Researcher: The target is a PaaI family thioesterase from Halobacillus, with this sequence: MRSSSSFFAHIGFNKQIDENGRLVLNLPITKELLTETGDIPTGLFSTMLDIIIGSTIAEEVQQSTSTLSLNLHYFNLKNLGPYTSTASITYRDNKIITGEGIIRNTHGEIAAKAAGTFKILSPATEGR

The starting design is a 71-residue minibinder: GNEDEKEIAETFQLLLKAVKEDDEEEAFKPLLKWVYAIDKYVKKNNLKEFTLDMSGVSDEDQILLRSYFGY

In silico complex, binder last:
Amino acid sequence: MRSSSSFFAHIGFNKQIDENGRLVLNLPITKELLTETGDIPTGLFSTMLDIIIGSTIAEEVQQSTSTLSLNLHYFNLKNLGPYTSTASITYRDNKIITGEGIIRNTHGEIAAKAAGTFKILSPATEGR
Amino acid sequence: GNEDEKEIAETFQLLLKAVKEDDEEEAFKPLLKWVYAIDKYVKKNNLKEFTLDMSGVSDEDQILLRSYFGY
């Protein structure tokens, strides 16, 4: 399986752990990712939220997961980068786990948020 | 369906194809097209929200996508 670090870095995403041990996803945002009007394309925030919620869940359960659905809300698409995102787990029942995530702009305001439903993959699926 | 919804689905399939072929240069362009297709759909319809349904994507394909996104 090939590393995607150059792909991830090209978009500008980077991960870090904050002072409380929580995973944080950062996006400084570059001009090449913006729409013709200079705004954030909504699909970029969707991708960012899928990553942070999915990564937060995967870290907690220590298993691979699949995204079943993601319900996204967009509040401000003006480019006010850099952006940060965090997530938390909201519920877990057997192989199904839910989480929510937020994206904050440079002013600390919520630019977008999501709630997602994920499936924890069995070791047999992982082992293929 | 709607032409814009069709474009979202088509660009996602191009992204999956590029990821399956493990061609990083070829994966970036369909990713941007998919990202912009969603943006076009949301803005054209004045939506404040969007639902991304990934339940039709196999677990194997999702694992591969996650490796490309670095987690």
């Amino acid at each position: 399986m090939r590393s995607s670090s150059s792909f991830f870095a090209h978009i500008g995403f980077n991960k870090q752990i904050d002072e409380n041990g929580r995973l944080v996803l950062n996006l400084p945002i570059t001009k090449e990712l913006l729409t013709e009007t200079g705004d954030i394309p909504t699909g970029l925030f969707s991708t960012m939220l899928d990553i942070i919620i999915g990564s937060t869940i995967a870290e907690e359960v220590q298993q691979s997961t699949s995204t079943l659905s993601l319900n996204l809300h967009y509040f401000n698409l003006k480019n006010l980068g850099p952006y940060t995102s965090t997530a938390s787990i909201t519920y877990r029942d057997n192989k199904i786990i839910t989480g929510e995530g937020i994206i904050r702009n440079t002013h600390g305001e919520i630019a977008a948020k999501a709630a997602g439903t994920f499936k924890i993959l069995s070791p047999a699926t992982e082992g293929r | 369906g709607n032409e814009d919804e069709k474009e979202i689905a088509e660009t996602f399939q191009l992204l999956l194809k590029a990821v399956k072929e493990d061609d990083e240069e070829e994966a970036f362009k369909p990713l941007l097209k998919w990202v912009y297709a969603i943006d076009k759909y949301v803005k054209k319809n004045n939506l404040k929200e969007f639902t991304l349904d990934m339940s039709g994507v196999s677990d194997e394909d999702q694992i591969l996508l996650r490796s490309y996104f670095g987690y």

Modeller: All structures and binding effects discussed here are computed, and none is measured in a laboratory.

Researcher: The starting design is our reference. Binder Q62, in helix 3, lies against target S66 and T67 and hydrogen-bonds to the T67 backbone. What does Q62I do?

Modeller: It is predicted to weaken binding, and the mutant has no reliable placement on the target. Isoleucine's side chain cannot hydrogen-bond, which probably matters beside this polar strand.

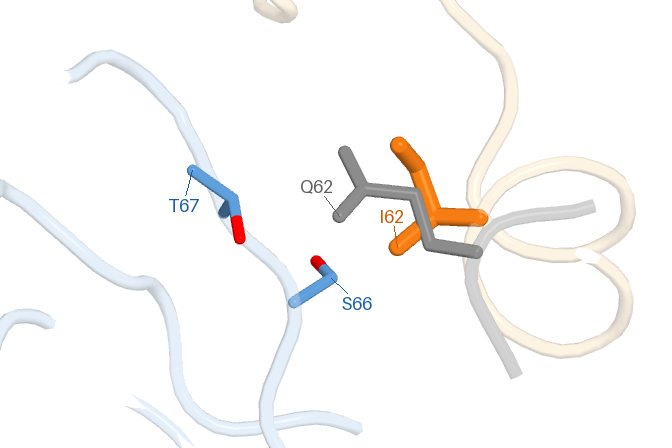
Binder edit Q62I near target S66 and T67, with the old side chain gray, the new one orange and target residues blue. Here and below, any dashes link polar atoms that lie close in one sampled model; some don't hold up in repeat predictions, and the text doesn't count them.

Researcher: What about L64F with R66Y? Binder L64 has no steady target contact, while R66 hydrogen-bonds to target T65 and T67.

Modeller: The modelled interaction gets weaker. F64 also makes no lasting contact, and Y66 rests against target T65 and S66, bonding to T67 but not T65. Losing the positive charge may hurt, though either edit could be responsible.

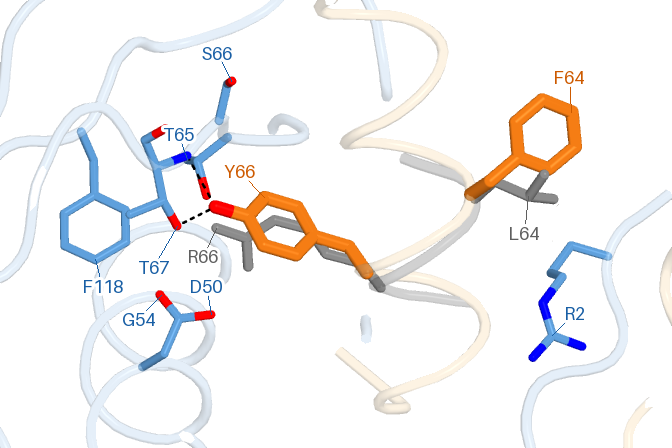
Binder edits R66Y and L64F, with target D50, T65, S66 and T67.

Researcher: Consider V35K with Y71Q. Binder V35, in helix 2, touches target P41, G43 and L44. The terminal Y71 hydrogen-bonds to target D50 and contacts I51.

Modeller: This is a far poorer predicted binder, with no trustworthy bound arrangement. Burying a lysine's charge in that largely nonpolar patch is a plausible cause, but the pair does not separate the edits.

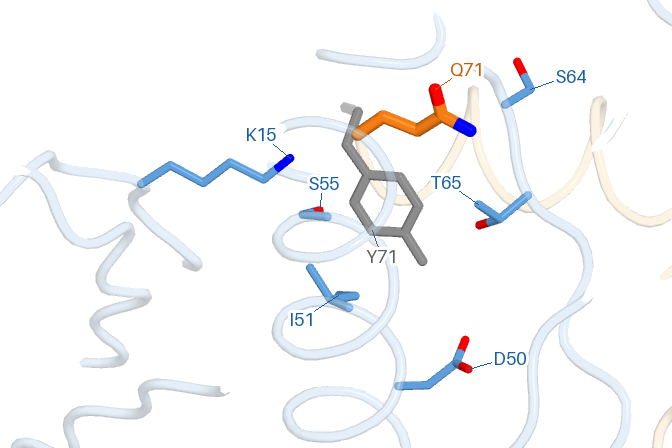
Binder edit Y71Q, with target D50, I51 and S55.

Researcher: And K43R with L52D? Binder K43 only grazes target T35, D39, I40 and L77. L52, in the binder's strand, pairs backbone to backbone with target L70.

Modeller: Together they are predicted to impair binding. R43 reaches the target I40 backbone, and D52 keeps the strand pairing. Aspartate suits strands poorly and puts a charge near a target leucine, so I suspect it, without excluding R43.

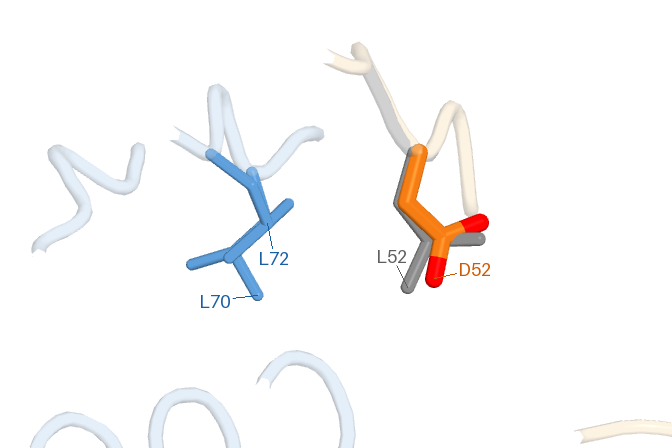
Binder edit L52D, with target L70 and L72.

Researcher: Take D39S with D59L. Binder D39 touches target P41 and hydrogen-bonds with T42. Binder D59 bonds to target S66, forms a salt bridge with K119 and contacts L121.

Modeller: Predicted binding weakens greatly, and the mutant cannot be placed with confidence. Leucine cannot replace the salt bridge, and serine may be too short to do aspartate's job at target T42.

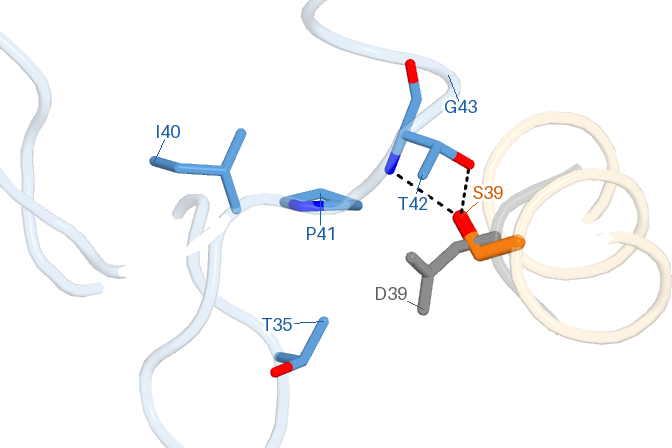
Binder edit D39S, with target P41, T42 and G43.

Researcher: How does K43F with D59Y fare? It replaces the binder's peripheral lysine and, again, the aspartate paired with target K119.

Modeller: The modelled interaction gets much weaker, leaving no dependable structure. Tyrosine adds bulk and removes the negative charge, a likely cost, although F43 may contribute.

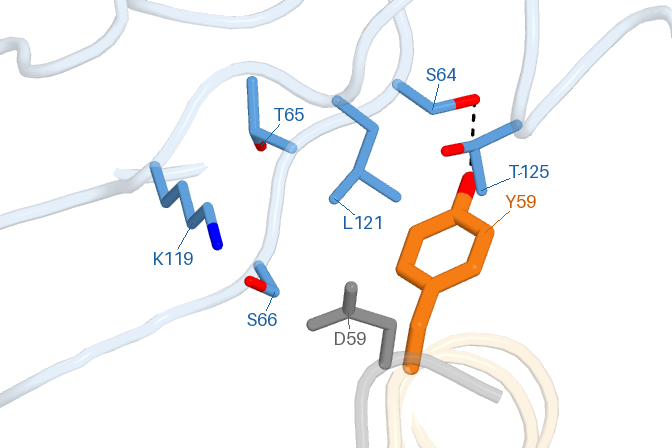
Binder edit D59Y, with target S66, K119 and L121.

Researcher: What about E49S with F69L? Binder E49 lies against target H73, and F69 against target T47 and I51.

Modeller: Predicted binding is about the same, so the reference stays. S49 still meets target H73, while L69 contacts target F7 instead. Both positions seem to tolerate smaller side chains, unless the effects cancel.

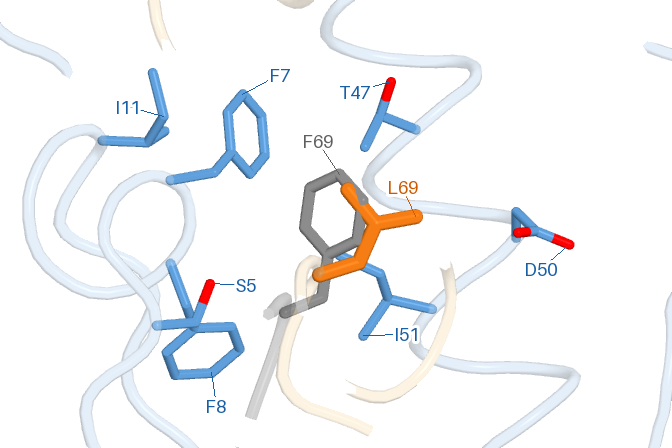
Binder edit F69L, with target F7, T47 and I51.

Researcher: Then A27P with D53M? Binder A27, in helix 2, touches target F7, and D53 just brushes target L68.

Modeller: That mutant is a poorer predicted binder. M53 reaches target S69, but P27 has no steady contact, and binder E24 loses its bond to target S6 while L31 leaves target I11. Proline may distort the helix, though it is not tested alone.

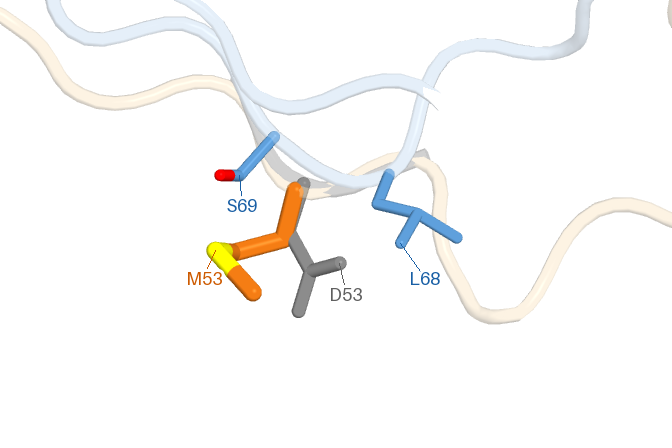
Binder edit D53M, with target L68 and S69.

Researcher: What does D59L do by itself, replacing the binder residue that meets target S66, K119 and L121?

Modeller: It is predicted to weaken binding, again without a reliable placement. This isolates position 59, where the polar contacts are probably what matters. The drop is smaller than with D39S included, suggesting that edit has its own cost.

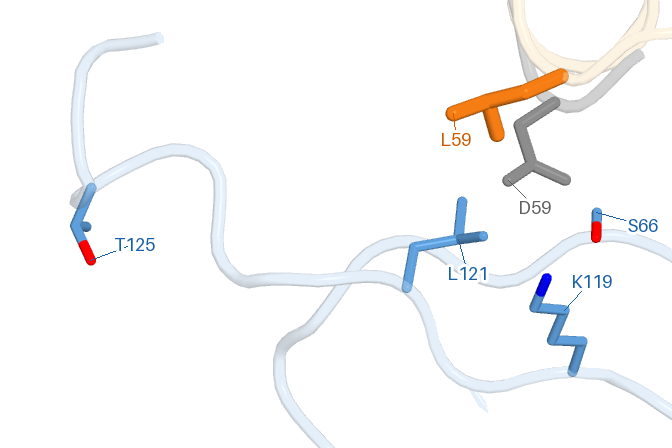
Binder edit D59L, with target S66, K119 and L121.

Researcher: And V35W alone, at the binder valine touching target P41, G43 and L44?

Modeller: It is predicted to strengthen binding greatly, and this mutant becomes the reference. W35 keeps those neighbours, extends to target T47, and hydrogen-bonds to T47 and the G43 backbone. Binder L32 also gains contact with target L33. Valine apparently leaves room beside the target glycine, which tryptophan fills with a broad ring and a hydrogen-bond donor.

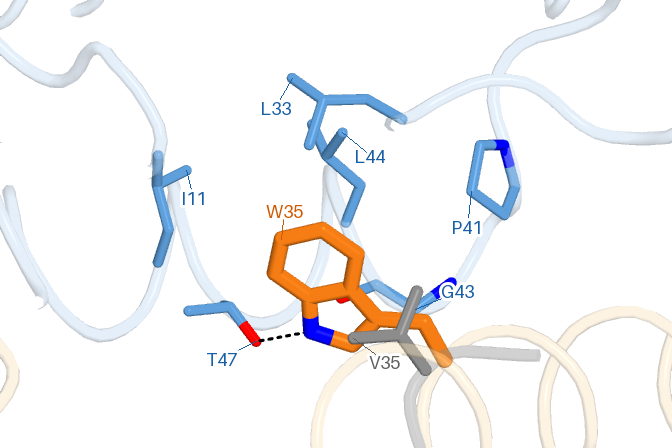
Binder edit V35W, with target P41, G43, L44 and T47.

Researcher: What about K43Y? The binder lysine now only skims target D39, I40 and L77.

Modeller: The modelled interaction gets weaker. Y43 finds no steady partner, and binder Y71 loses its bond to the target D50 backbone. With so little contact at position 43, the cause is unclear.

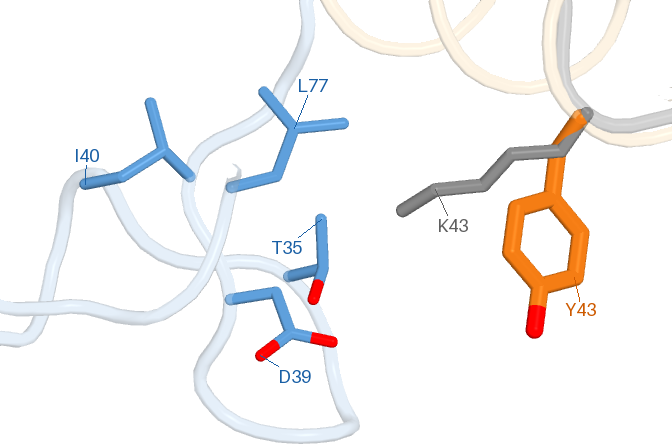
Binder edit K43Y, with target D39, I40 and L77.

Researcher: Binder I38, a helical turn from W35, sits against target G43. How does I38F do?

Modeller: It is predicted to impair binding. F38 still touches target G43, but binder F50 loses contact with target Y74. The ring may crowd the space between the binder's helix and strand.

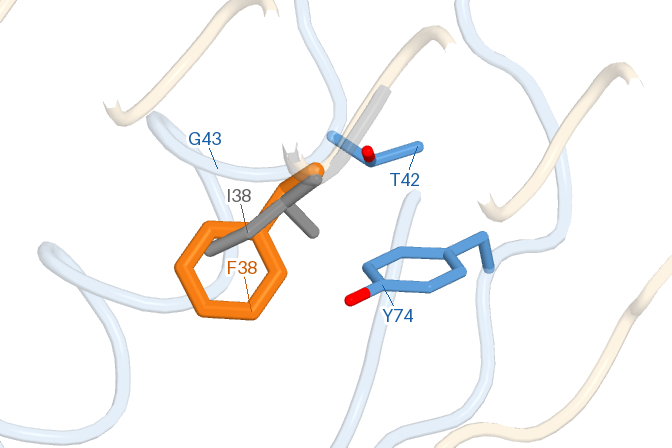
Binder edit I38F, with target T42, G43 and Y74.

Researcher: Consider Y36V with E49Q. Binder Y36 contacts target L34, T35 and P41 and bonds to the L34 backbone. E49 lies against target H73.

Modeller: Predicted binding is essentially unchanged, and neither edit is kept. V36 hardly reaches the target, while Q49 adds a hydrogen bond to target H73. The tyrosine's contacts may be dispensable, or the glutamine may compensate.

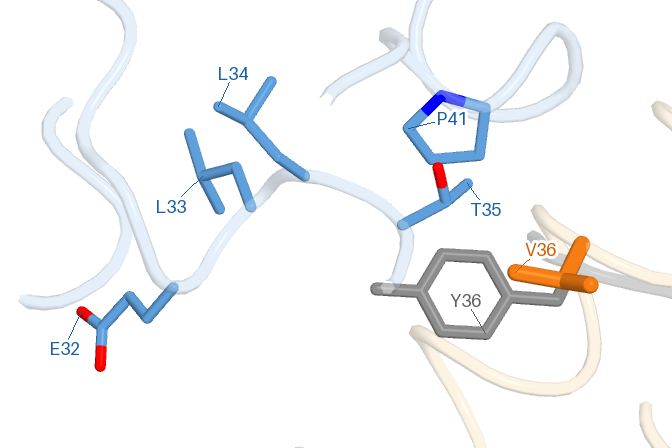
Binder edit Y36V, with target L34, T35 and P41.

Researcher: What of E24M with Y71Q? Binder E24 forms a salt bridge with target R2 and bonds to S6. Y71 hydrogen-bonds with target D50 and I51 and also touches G54.

Modeller: The pair is predicted to improve binding and enters the reference. M24 lies against target S6 and F7, Q71 touches target S55, and binder F69 gains contact with target I11. Better nonpolar packing around the target's first helix may outweigh the lost bonds, but neither edit earns the credit alone. Since Q71 is acceptable here, V35K looks the likelier cause of the earlier predicted loss.

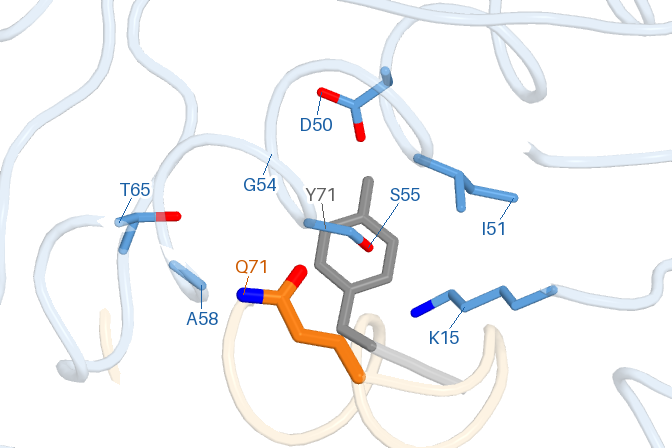
Binder edit Y71Q, with target D50, I51, G54 and S55.

Researcher: And Q62N, shortening the binder glutamine that contacts target S66 and T67 and bonds to the T67 backbone?

Modeller: It gives a poorer predicted binder. N62 keeps that bond and adds one to target S66, but no longer nestles against T67. Together with Q62I, this suggests the site needs glutamine's reach as well as its amide.

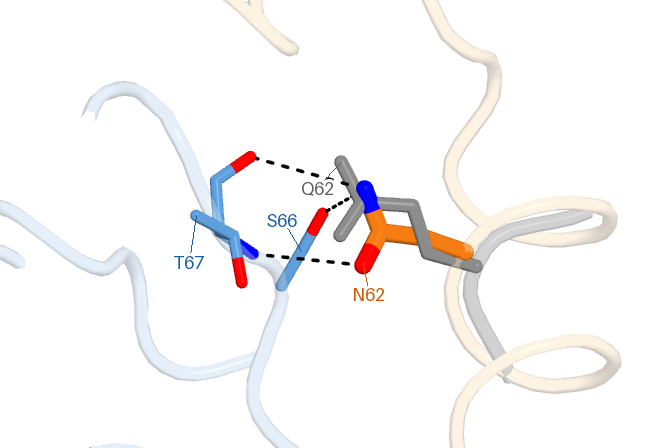
Binder edit Q62N, with target S66 and T67.

Researcher: How about E49S with R66K? Binder E49 now touches and hydrogen-bonds to target H73. R66 bonds to target T67 and the T65 backbone.

Modeller: The modelled interaction gets stronger, and both edits join the reference. S49 keeps only a simple contact with target H73. K66 lies along target T65 and S66, bonds to T67 and forms a salt bridge with D50, which binder Y71 used to engage. That charge pair is the likelier explanation, especially as the earlier mutant containing E49S changed little, but R66K is not isolated.

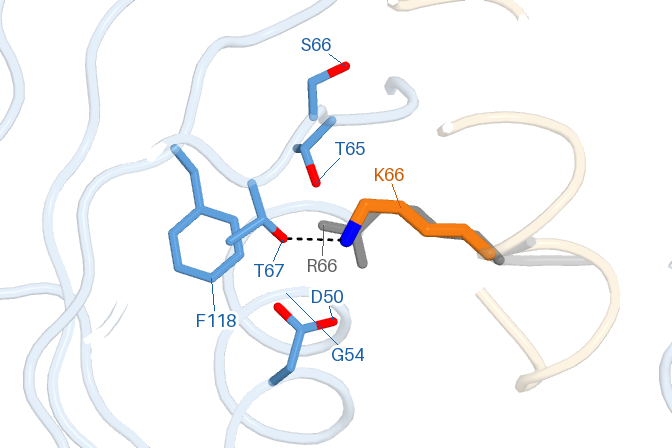
Binder edit R66K, with target D50, T65, S66 and T67.

Researcher: What about M24E with Y36R? Binder M24 rests against target S6 and F7, and Y36 now touches just target T35.

Modeller: Predicted binding holds about level, so the reference stands. E24 bonds to target S6 and still touches F7, while R36 bonds to the backbone of target E32 and L34. Methionine may therefore be unnecessary at 24, unless R36 offsets its loss.

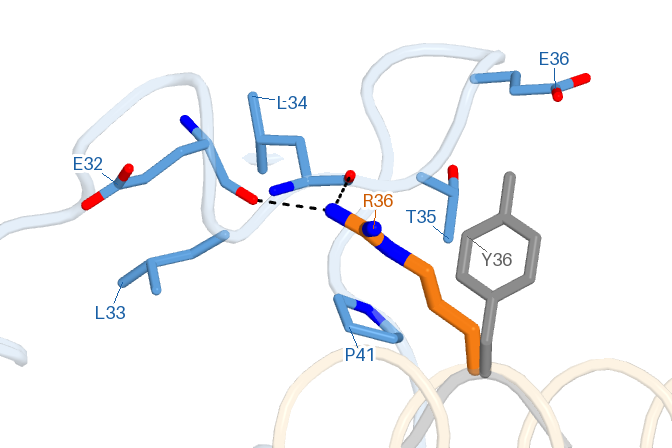
Binder edit Y36R, with target E32, L34 and T35.

Researcher: And D53E with Y68F? Binder D53 only brushes target L68. Binder Y68 contacts target F7 and shares a backbone hydrogen bond with F8.

Modeller: These are predicted to weaken binding, and neither is kept. E53 remains marginal. F68 still touches target F7, but the F8 bond disappears, as does binder F69's contact with target I11. The previous mutant also loses that bond without a predicted penalty, so the contacts explain this poorly.

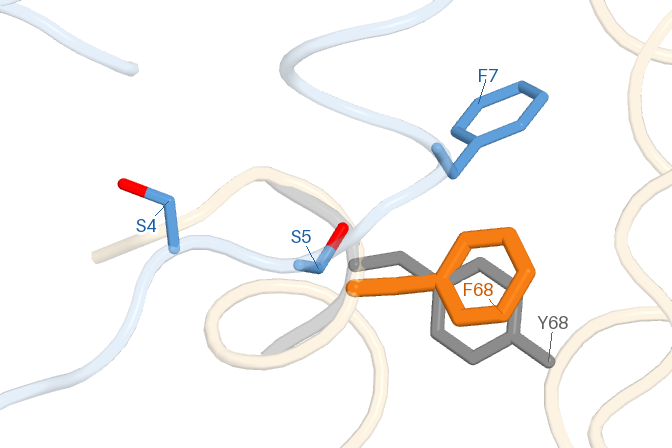
Binder edit Y68F, with target S4, S5 and F7.

Researcher: Which design comes out best overall?

Modeller: The one carrying E24M, V35W, E49S, R66K and Y71Q. It is a far better predicted binder than the start, with a confidently modelled interface. Its sequence is: GNEDEKEIAETFQLLLKAVKEDDMEEAFKPLLKWWYAIDKYVKKNNLKSFTLDMSGVSDEDQILLKSYFGQ

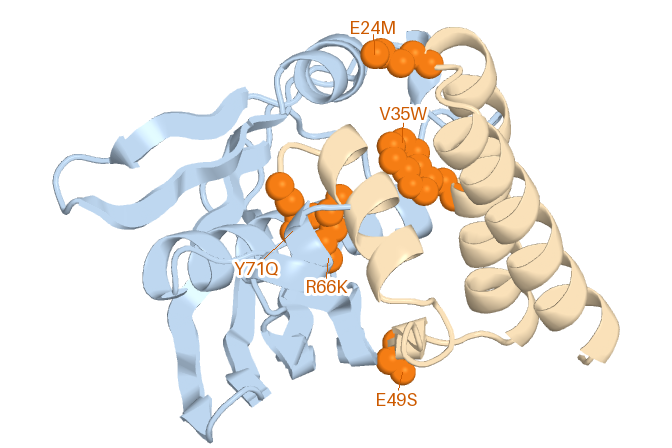
The final complex, with the target pale blue, the binder pale orange and side chains that differ from the start as orange spheres.

Researcher: What does this target want from a binder?

Modeller: The predictions most clearly favor tryptophan at binder position 35, covering target P41, G43, L44 and T47. They also favor aspartate at 59 for target S66 and K119, glutamine at 62 against target T67, and probably lysine at 66 for target D50 and aspartate at 39 for target T42.

Around these, the model has the binder's strand and flanking loops pairing with the target backbone between L68 and Y74, and nonpolar binder residues A27, F28, L31 and F69 covering target F7. Binder positions 24, 36, 49 and 71 appear more tolerant.

The predictions argue against nonpolar replacements at binder 59 and 62, a shorter amide at 62, phenylalanine at 38 and tyrosine at 43. Less certainly, because they come only in paired edits, they discourage lysine at 35, aspartate at 52 and proline at 27.